The target is a YigZ family protein from Shewanella: MSQQYLILAEPVEVEEEFKGSKFITLLFSIDSPQAFREQLDRIKSQYPSANHYCQAFVASIPGDNAVVGFSDDGEPAGSAGRPMLNVLTGANVGFCGVVSVRYFGGTKLGVGGLVRAYGSGVKLALSEANLLTREPTESITLQCSYSELGSVEHFCQKQQLVIENKQFAEQVVLRIKLPLSCIKSLCEQLQAIHPMAVKITRDTENS

The starting binder is a nanobody of 113 residues: DVQLVESGGGLVQPGGSLRLSCAASESISSGYYSAWYRQGPGEQRELVAVIFSDGITYYADSVKGRFTISRDNAKNMVYLLMSNLRPEDTAVYYCNRGGILPWGQGTQVTVSS

The site combines strand residues of the target (I7, L8, L26, F28, S29, L132, R134, K177), neighbouring loops (A9 to P11, I30, D31) and a helical stretch from A35 to Q46. Numbering is sequential along each chain, with no antibody scheme, and residues belong to the binder unless marked as the target's. All structures and binding effects described here are computed, and none has been measured.

At the start, CDR1 lays Y32 and Y33 around target S29, while framework Y37 reaches target A9 and E10. In CDR2, F52, I56 and Y58 cover the patch of target I7, L132 and R134, and D54 forms a salt bridge with that arginine. In CDR3, I100 sits among target P11, L26, F28 and I43, and L101 rests on target R42.

The first mutant, I28V/Y59L, ranks about level with the starting design. Neither isoleucine nor valine at CDR1 position 28 holds a lasting contact, and leucine gives up only the faint touch that Y59, in CDR2, makes with target Q160. F52 also loses its packing on target L132. Both mutated positions are peripheral, which probably explains the tolerance. The starting design remains the best design so far.

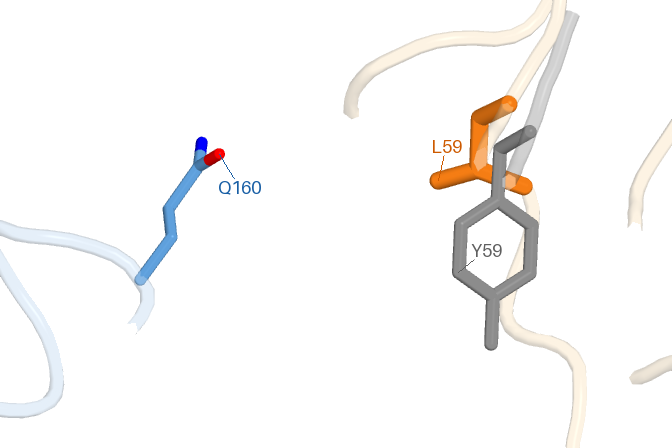
Y59L near target Q160, with the old side chain gray, the new one orange and target residues blue, as in all the close-ups. Only one of the repeated predictions is pictured each time, with dashes for its possible hydrogen bonds; only those that persist from model to model count as bonds in the text.

With Y32R, predicted affinity is lower. The CDR1 tyrosine packs against target I7, S29, I30, D31 and F95, whereas arginine finds no stable partner. A broad ring seems to suit this partly nonpolar surface better than a flexible, charged chain, even with an aspartate nearby.

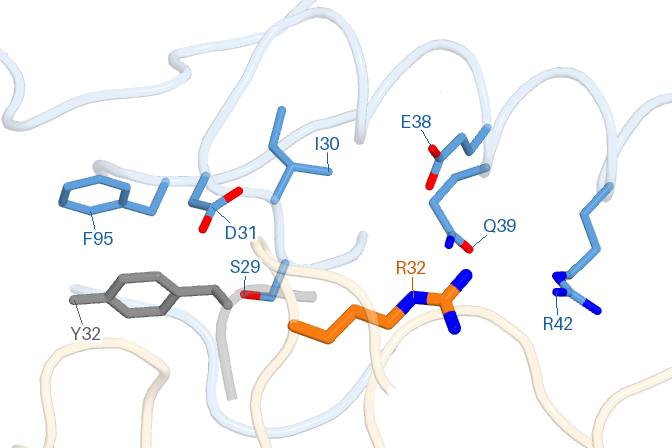
Y32R with target S29, I30, D31, E38, Q39, R42 and F95.

D54M/I56N/Y58I brings a large predicted loss, and the binder can no longer be placed reliably. These CDR2 mutations remove the carboxylate that pairs with target R134, the branched chain lying on target R134 and V162, and the ring on target L132. Giving up charge pairing and packing together may be too much, though the shares cannot be separated.

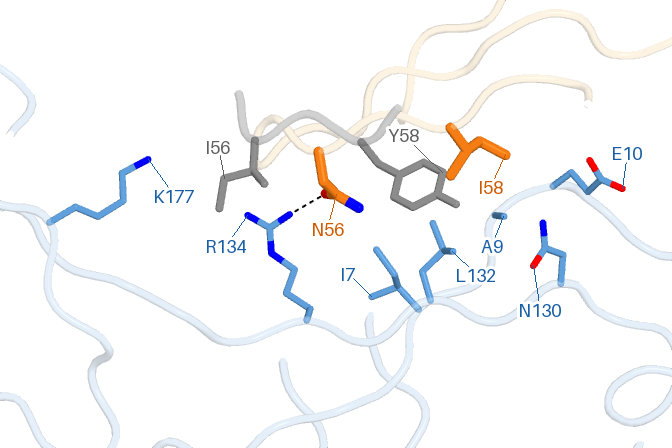
I56N and Y58I among target I7, A9, E10, N130, L132, R134 and K177.

F52Y underperforms in silico. Tyrosine keeps the packing on target I7 but loses target L132. Elsewhere, Y58 gains contact with target R134 and a hydrogen bond to the backbone of target T133, while the I100 backbone loses its bond to target Q39. The added hydroxyl may fit poorly against this hydrophobic patch and shift the binder.

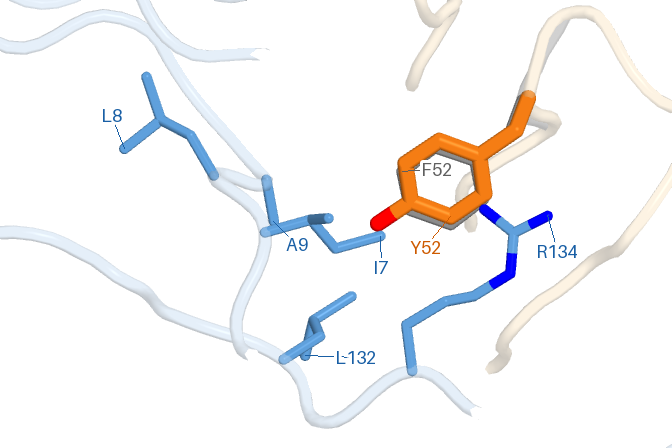
F52Y beside target I7, L8, A9, L132 and R134.

Predicted affinity decreases sharply with F52D/Y58G, and the model settles on no dependable arrangement. Both CDR2 rings that pack on target L132 are gone, replaced by a small charged group and a bare backbone. This probably leaves the nonpolar patch poorly covered.

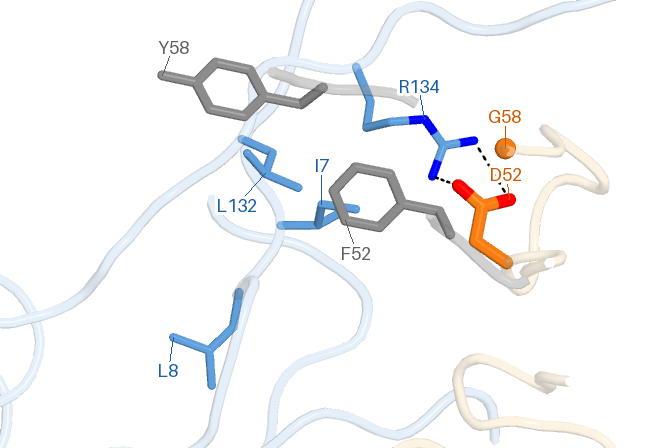
F52D and Y58G with target I7, L8, L132 and R134.

D54E/I56F/Y58N leaves predicted affinity essentially unchanged. Glutamate preserves the salt bridge to target R134 and also packs on target K177, to which its backbone hydrogen-bonds. F56 still lies on target R134, but N58 loses the contact with target L132. Farther off, Y33 gains a bond to the backbone of target A9 and I100 leaves target I43. Gains and losses may cancel, and the starting design is retained.

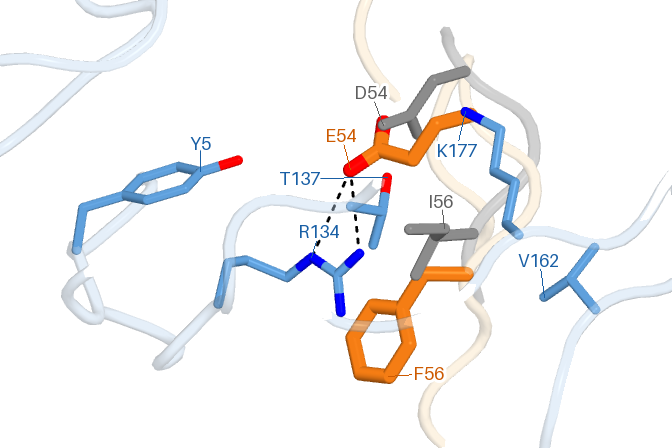
I56F and D54E near target Y5, R134, T137, V162 and K177.

G55P ranks far worse, with no reliable model of the complex. The glycine only grazes target V162, so lost contact hardly explains the result. Proline restricts the backbone and may distort the CDR2 turn that presents D54 and I56.

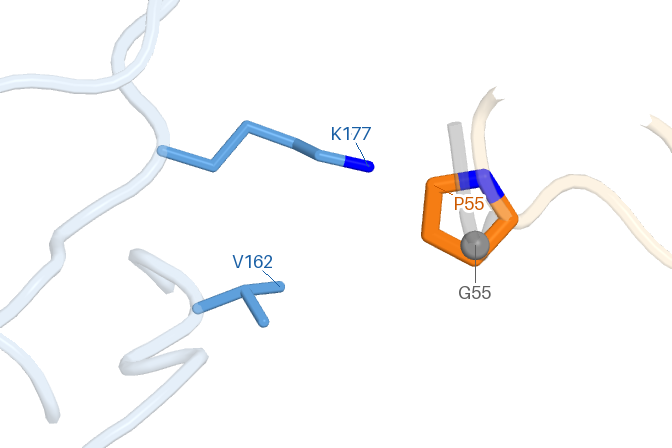
G55P near target V162 and K177.

For N96D/L101F, predicted affinity is much lower and the binding geometry is uncertain. In CDR3, N96 lies just within reach of target P11 and L101 packs on target R42. A new charge beside proline or a bulkier ring against the helix could be responsible.

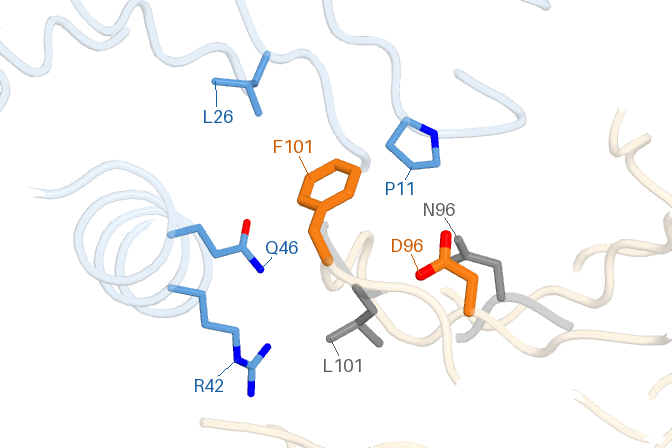
L101F and N96D with target P11, L26, R42 and Q46.

S29F/Y32A/F52D also underperforms heavily in silico and yields no trustworthy placement. It removes the hydrogen bond from binder S29 to target E38, the broad packing of Y32, and the contact of F52 with target I7 and L132. With CDR1 and CDR2 disturbed together, no single mutation can be blamed.

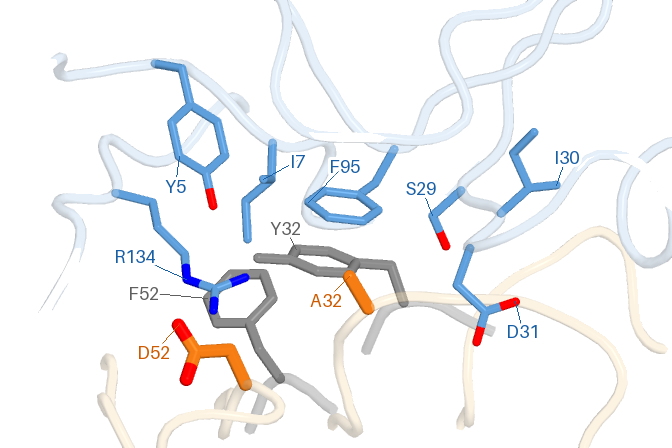
Y32A and F52D among target Y5, I7, S29, I30, D31, F95 and R134.

F52S alone produces a large predicted loss, and the binder's position becomes unclear. Serine is too short to replace the ring on target I7 and L132, and in this background nothing appears to make up the difference.

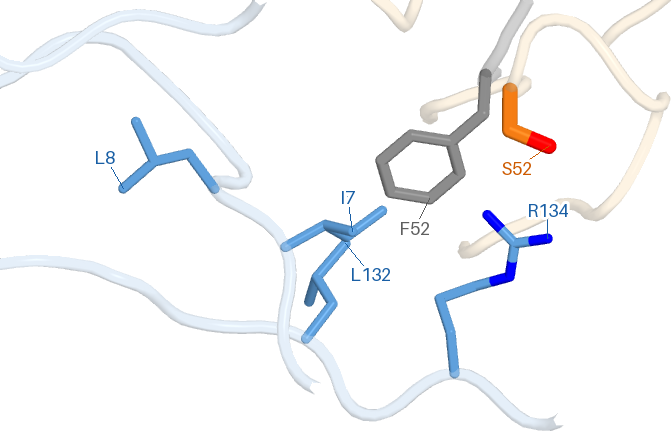
F52S with target I7, L8, L132 and R134.

With G98D, predicted affinity decreases. This CDR3 position goes from brushing target Q39 to hydrogen-bonding with it through the backbone. However, I100 loses its own backbone bond to that glutamine, and F52 slips off target L132. The new bond appears to be an exchange, made without help from the carboxylate.

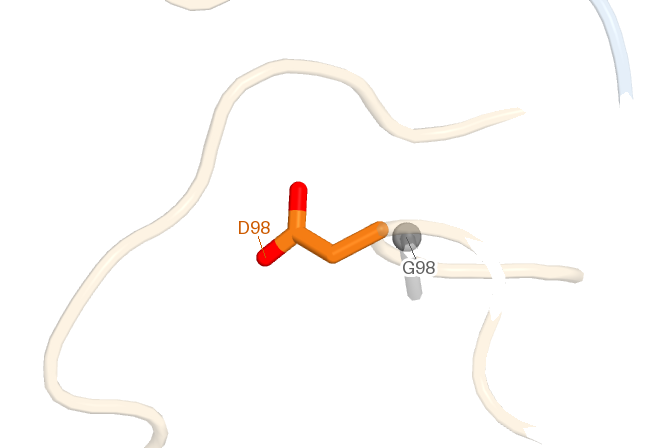
G98D, with no target residue close enough to be drawn.

F52H ranks worse, and its complex cannot be modelled with confidence. Histidine keeps a flat ring but is smaller and more polar than phenylalanine, so it is presumably a poorer cover for target I7 and L132.

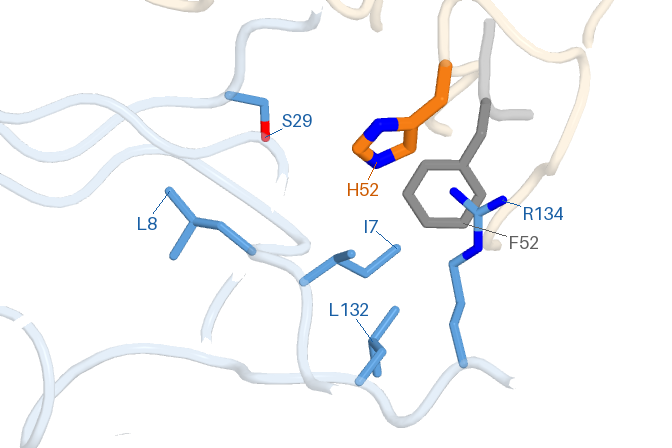
F52H beside target I7, L8, S29, L132 and R134.

G99M outperforms the starting design in silico. The CDR3 glycine lightly touches target P11, F28, S29 and Q39, and methionine is just as tentative with target P11, Q39 and R42. Meanwhile Y33 gains a hydrogen bond to the backbone of target E10, N96 packs on target P11, and L101 leaves target R42. The methionine's own contacts do not explain the gain, which may come from a resettling of the loop. This mutant becomes the best design so far.

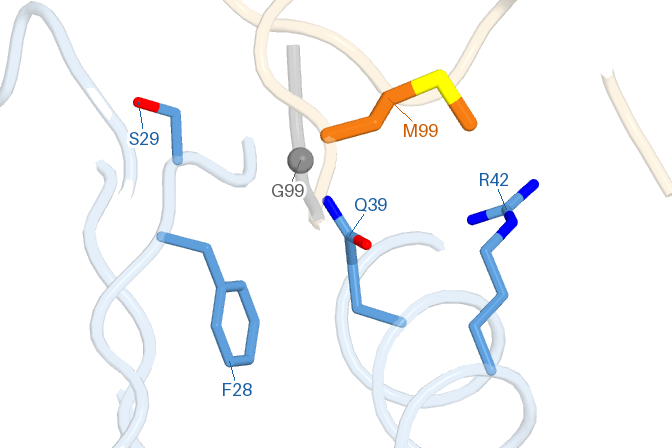
G99M with target F28, S29, Q39 and R42.

Added to that design, F52Q/I56E lowers predicted affinity. Q52 keeps target I7 and hydrogen-bonds to target R134, but lets go of target L132. E56 still packs on target R134 and adds a salt bridge to target K177 and a hydrogen bond to target T137, while D54 loses its packing on the lysine. G98 gains a backbone bond with target S29. The new polar contacts may not repay the loss of nonpolar cover, and neither mutation is kept.

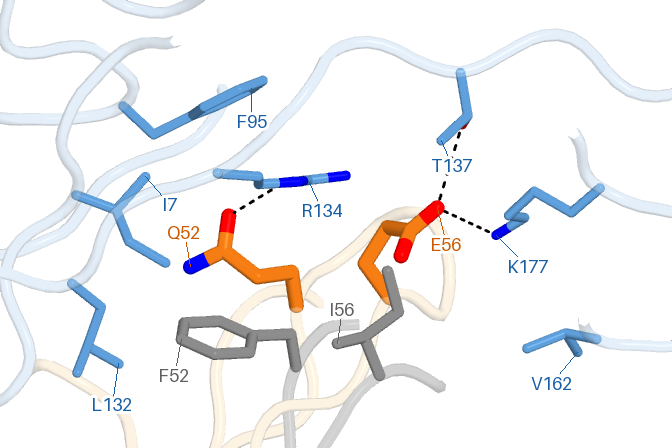
F52Q and I56E among target I7, F95, L132, R134, T137, V162 and K177.

G31S/F52Q ranks far worse than the G99M design. In CDR1, serine turns a marginal touch on target D31 into packing and a hydrogen bond. Q52 again trades target L132 for target R134, while V50 takes up the leucine, Y32 bonds to target E38, and G98 bonds to the backbone of target S29. These contacts do not account for so large a drop. F52Q is common to this mutant and the previous one, which makes it a suspect without proving the case.

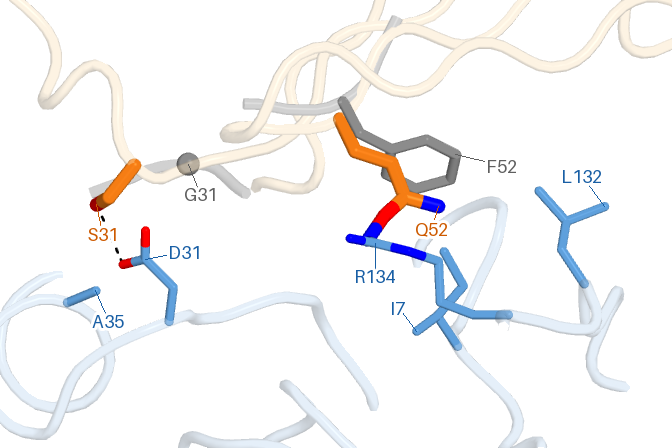
F52Q and G31S with target I7, D31, A35, L132 and R134.

Predicted affinity increases with G31S/Y33N/I56E. S31 hydrogen-bonds to target D31 and also pairs with it backbone to backbone. N33 gives up the tyrosine's contacts with target A9 and E10, but bonds to the backbone of target L8 and, through its own backbone, to target S29, on which it still packs. E56 keeps target R134 and forms the salt bridge with target K177.

Around them, Y32 bonds to target E38, S53 packs on target D31, and Y37 shifts its hydrogen bond from the backbone of target A9 to target E10. D54 loses its packing on target K177, and I100 its bond to target Q39. Short polar side chains plausibly let CDR1 meet the target's backbone more closely, although the credit belongs to the set. All three mutations join G99M in the best design so far.

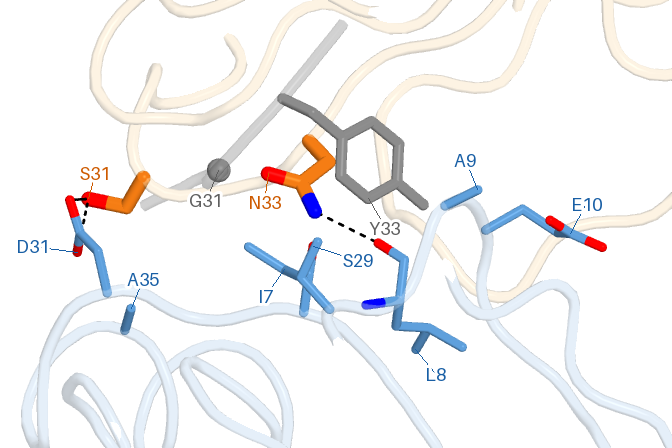
Y33N and G31S with target I7, L8, A9, E10, S29, D31 and A35.

A35G/F52S gives a further predicted gain. Glycine at CDR1 position 35 drops a faint contact with target A9. F52 here packs on target I7, L132 and R134, whereas serine only skims target I7 and R134. Neighbours fill in, with V50 packing on target A9 and Y58 on target I7, while E56 loses its packing on target R134 and N96 leaves target P11.

F52S alone was a large predicted loss in the starting design, so its effect evidently depends on context. The smaller residue 35, the earlier mutations or both may allow other side chains to cover the patch. Both mutations are carried forward.

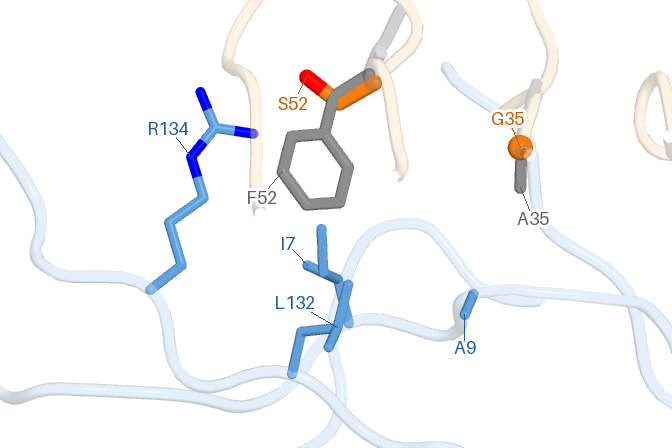
F52S and A35G with target I7, A9, L132 and R134.

With S31I/N33R/L101F, predicted affinity is far lower, and no convincing complex emerges. Isoleucine lacks the hydroxyl that serine offers target D31, and arginine is much longer than the asparagine fitted against target L8 and S29. L101, by now only brushing target Q46, becomes a bulky ring. Disruption of the CDR1 hydrogen bonds is a plausible cause, but L101F appears in an earlier large loss too. The mutations are dropped.

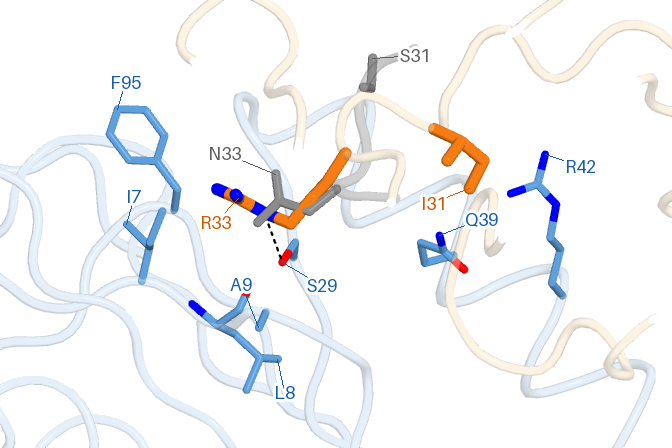
N33R and S31I among target I7, L8, A9, S29, Q39, R42 and F95.

The best design overall is G31S/Y33N/A35G/F52S/I56E/G99M, which ranks far better than the start and has a confidently predicted interface: DVQLVESGGGLVQPGGSLRLSCAASESISSSYNSGWYRQGPGEQRELVAVISSDGETYYADSVKGRFTISRDNAKNMVYLLMSNLRPEDTAVYYCNRGMILPWGQGTQVTVSS

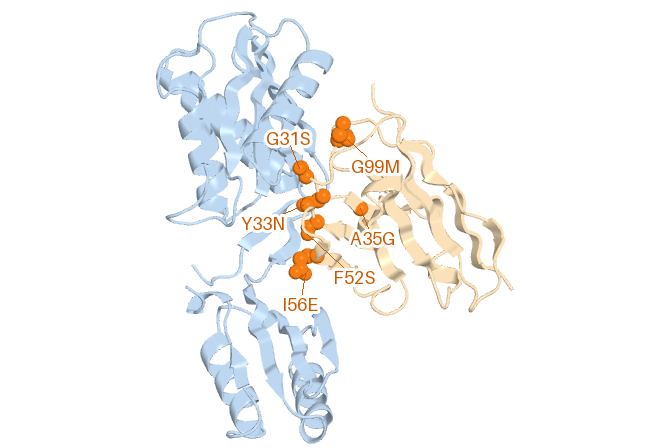
The whole final complex, with the target pale blue, the binder pale orange and the side chains that differ from the start as orange spheres.

Against this target, the predictions favor a CDR1 with short hydrogen-bonding residues at 31 and 33, facing target D31, L8 and S29. Between them they favor tyrosine at 32, which ends up packed on target A35 and Q39 and bonded to target A35 and E38. Framework Y37 holds target E10. In CDR2, acidic side chains at 54 and 56 match target R134 and K177, while the patch of target I7 and L132 calls for nonpolar cover, supplied either by F52 or by V50 and Y58 in the reshaped interface. In CDR3, the favored arrangement has glycine at 98, methionine at 99 against target R42, and I100 among target P11, L26 and I43.

The predictions disfavor arginine at 32, proline at 55, aspartate at 98, and polar replacements at 52 unless the surrounding residues can compensate. Bulky replacements for S31 and N33, and phenylalanine at 101, also deserve caution, though they appear only in combinations. Extra hydrogen bonds are no guarantee of a predicted gain, and a mutation that ranks poorly in one background can belong to a better design in another.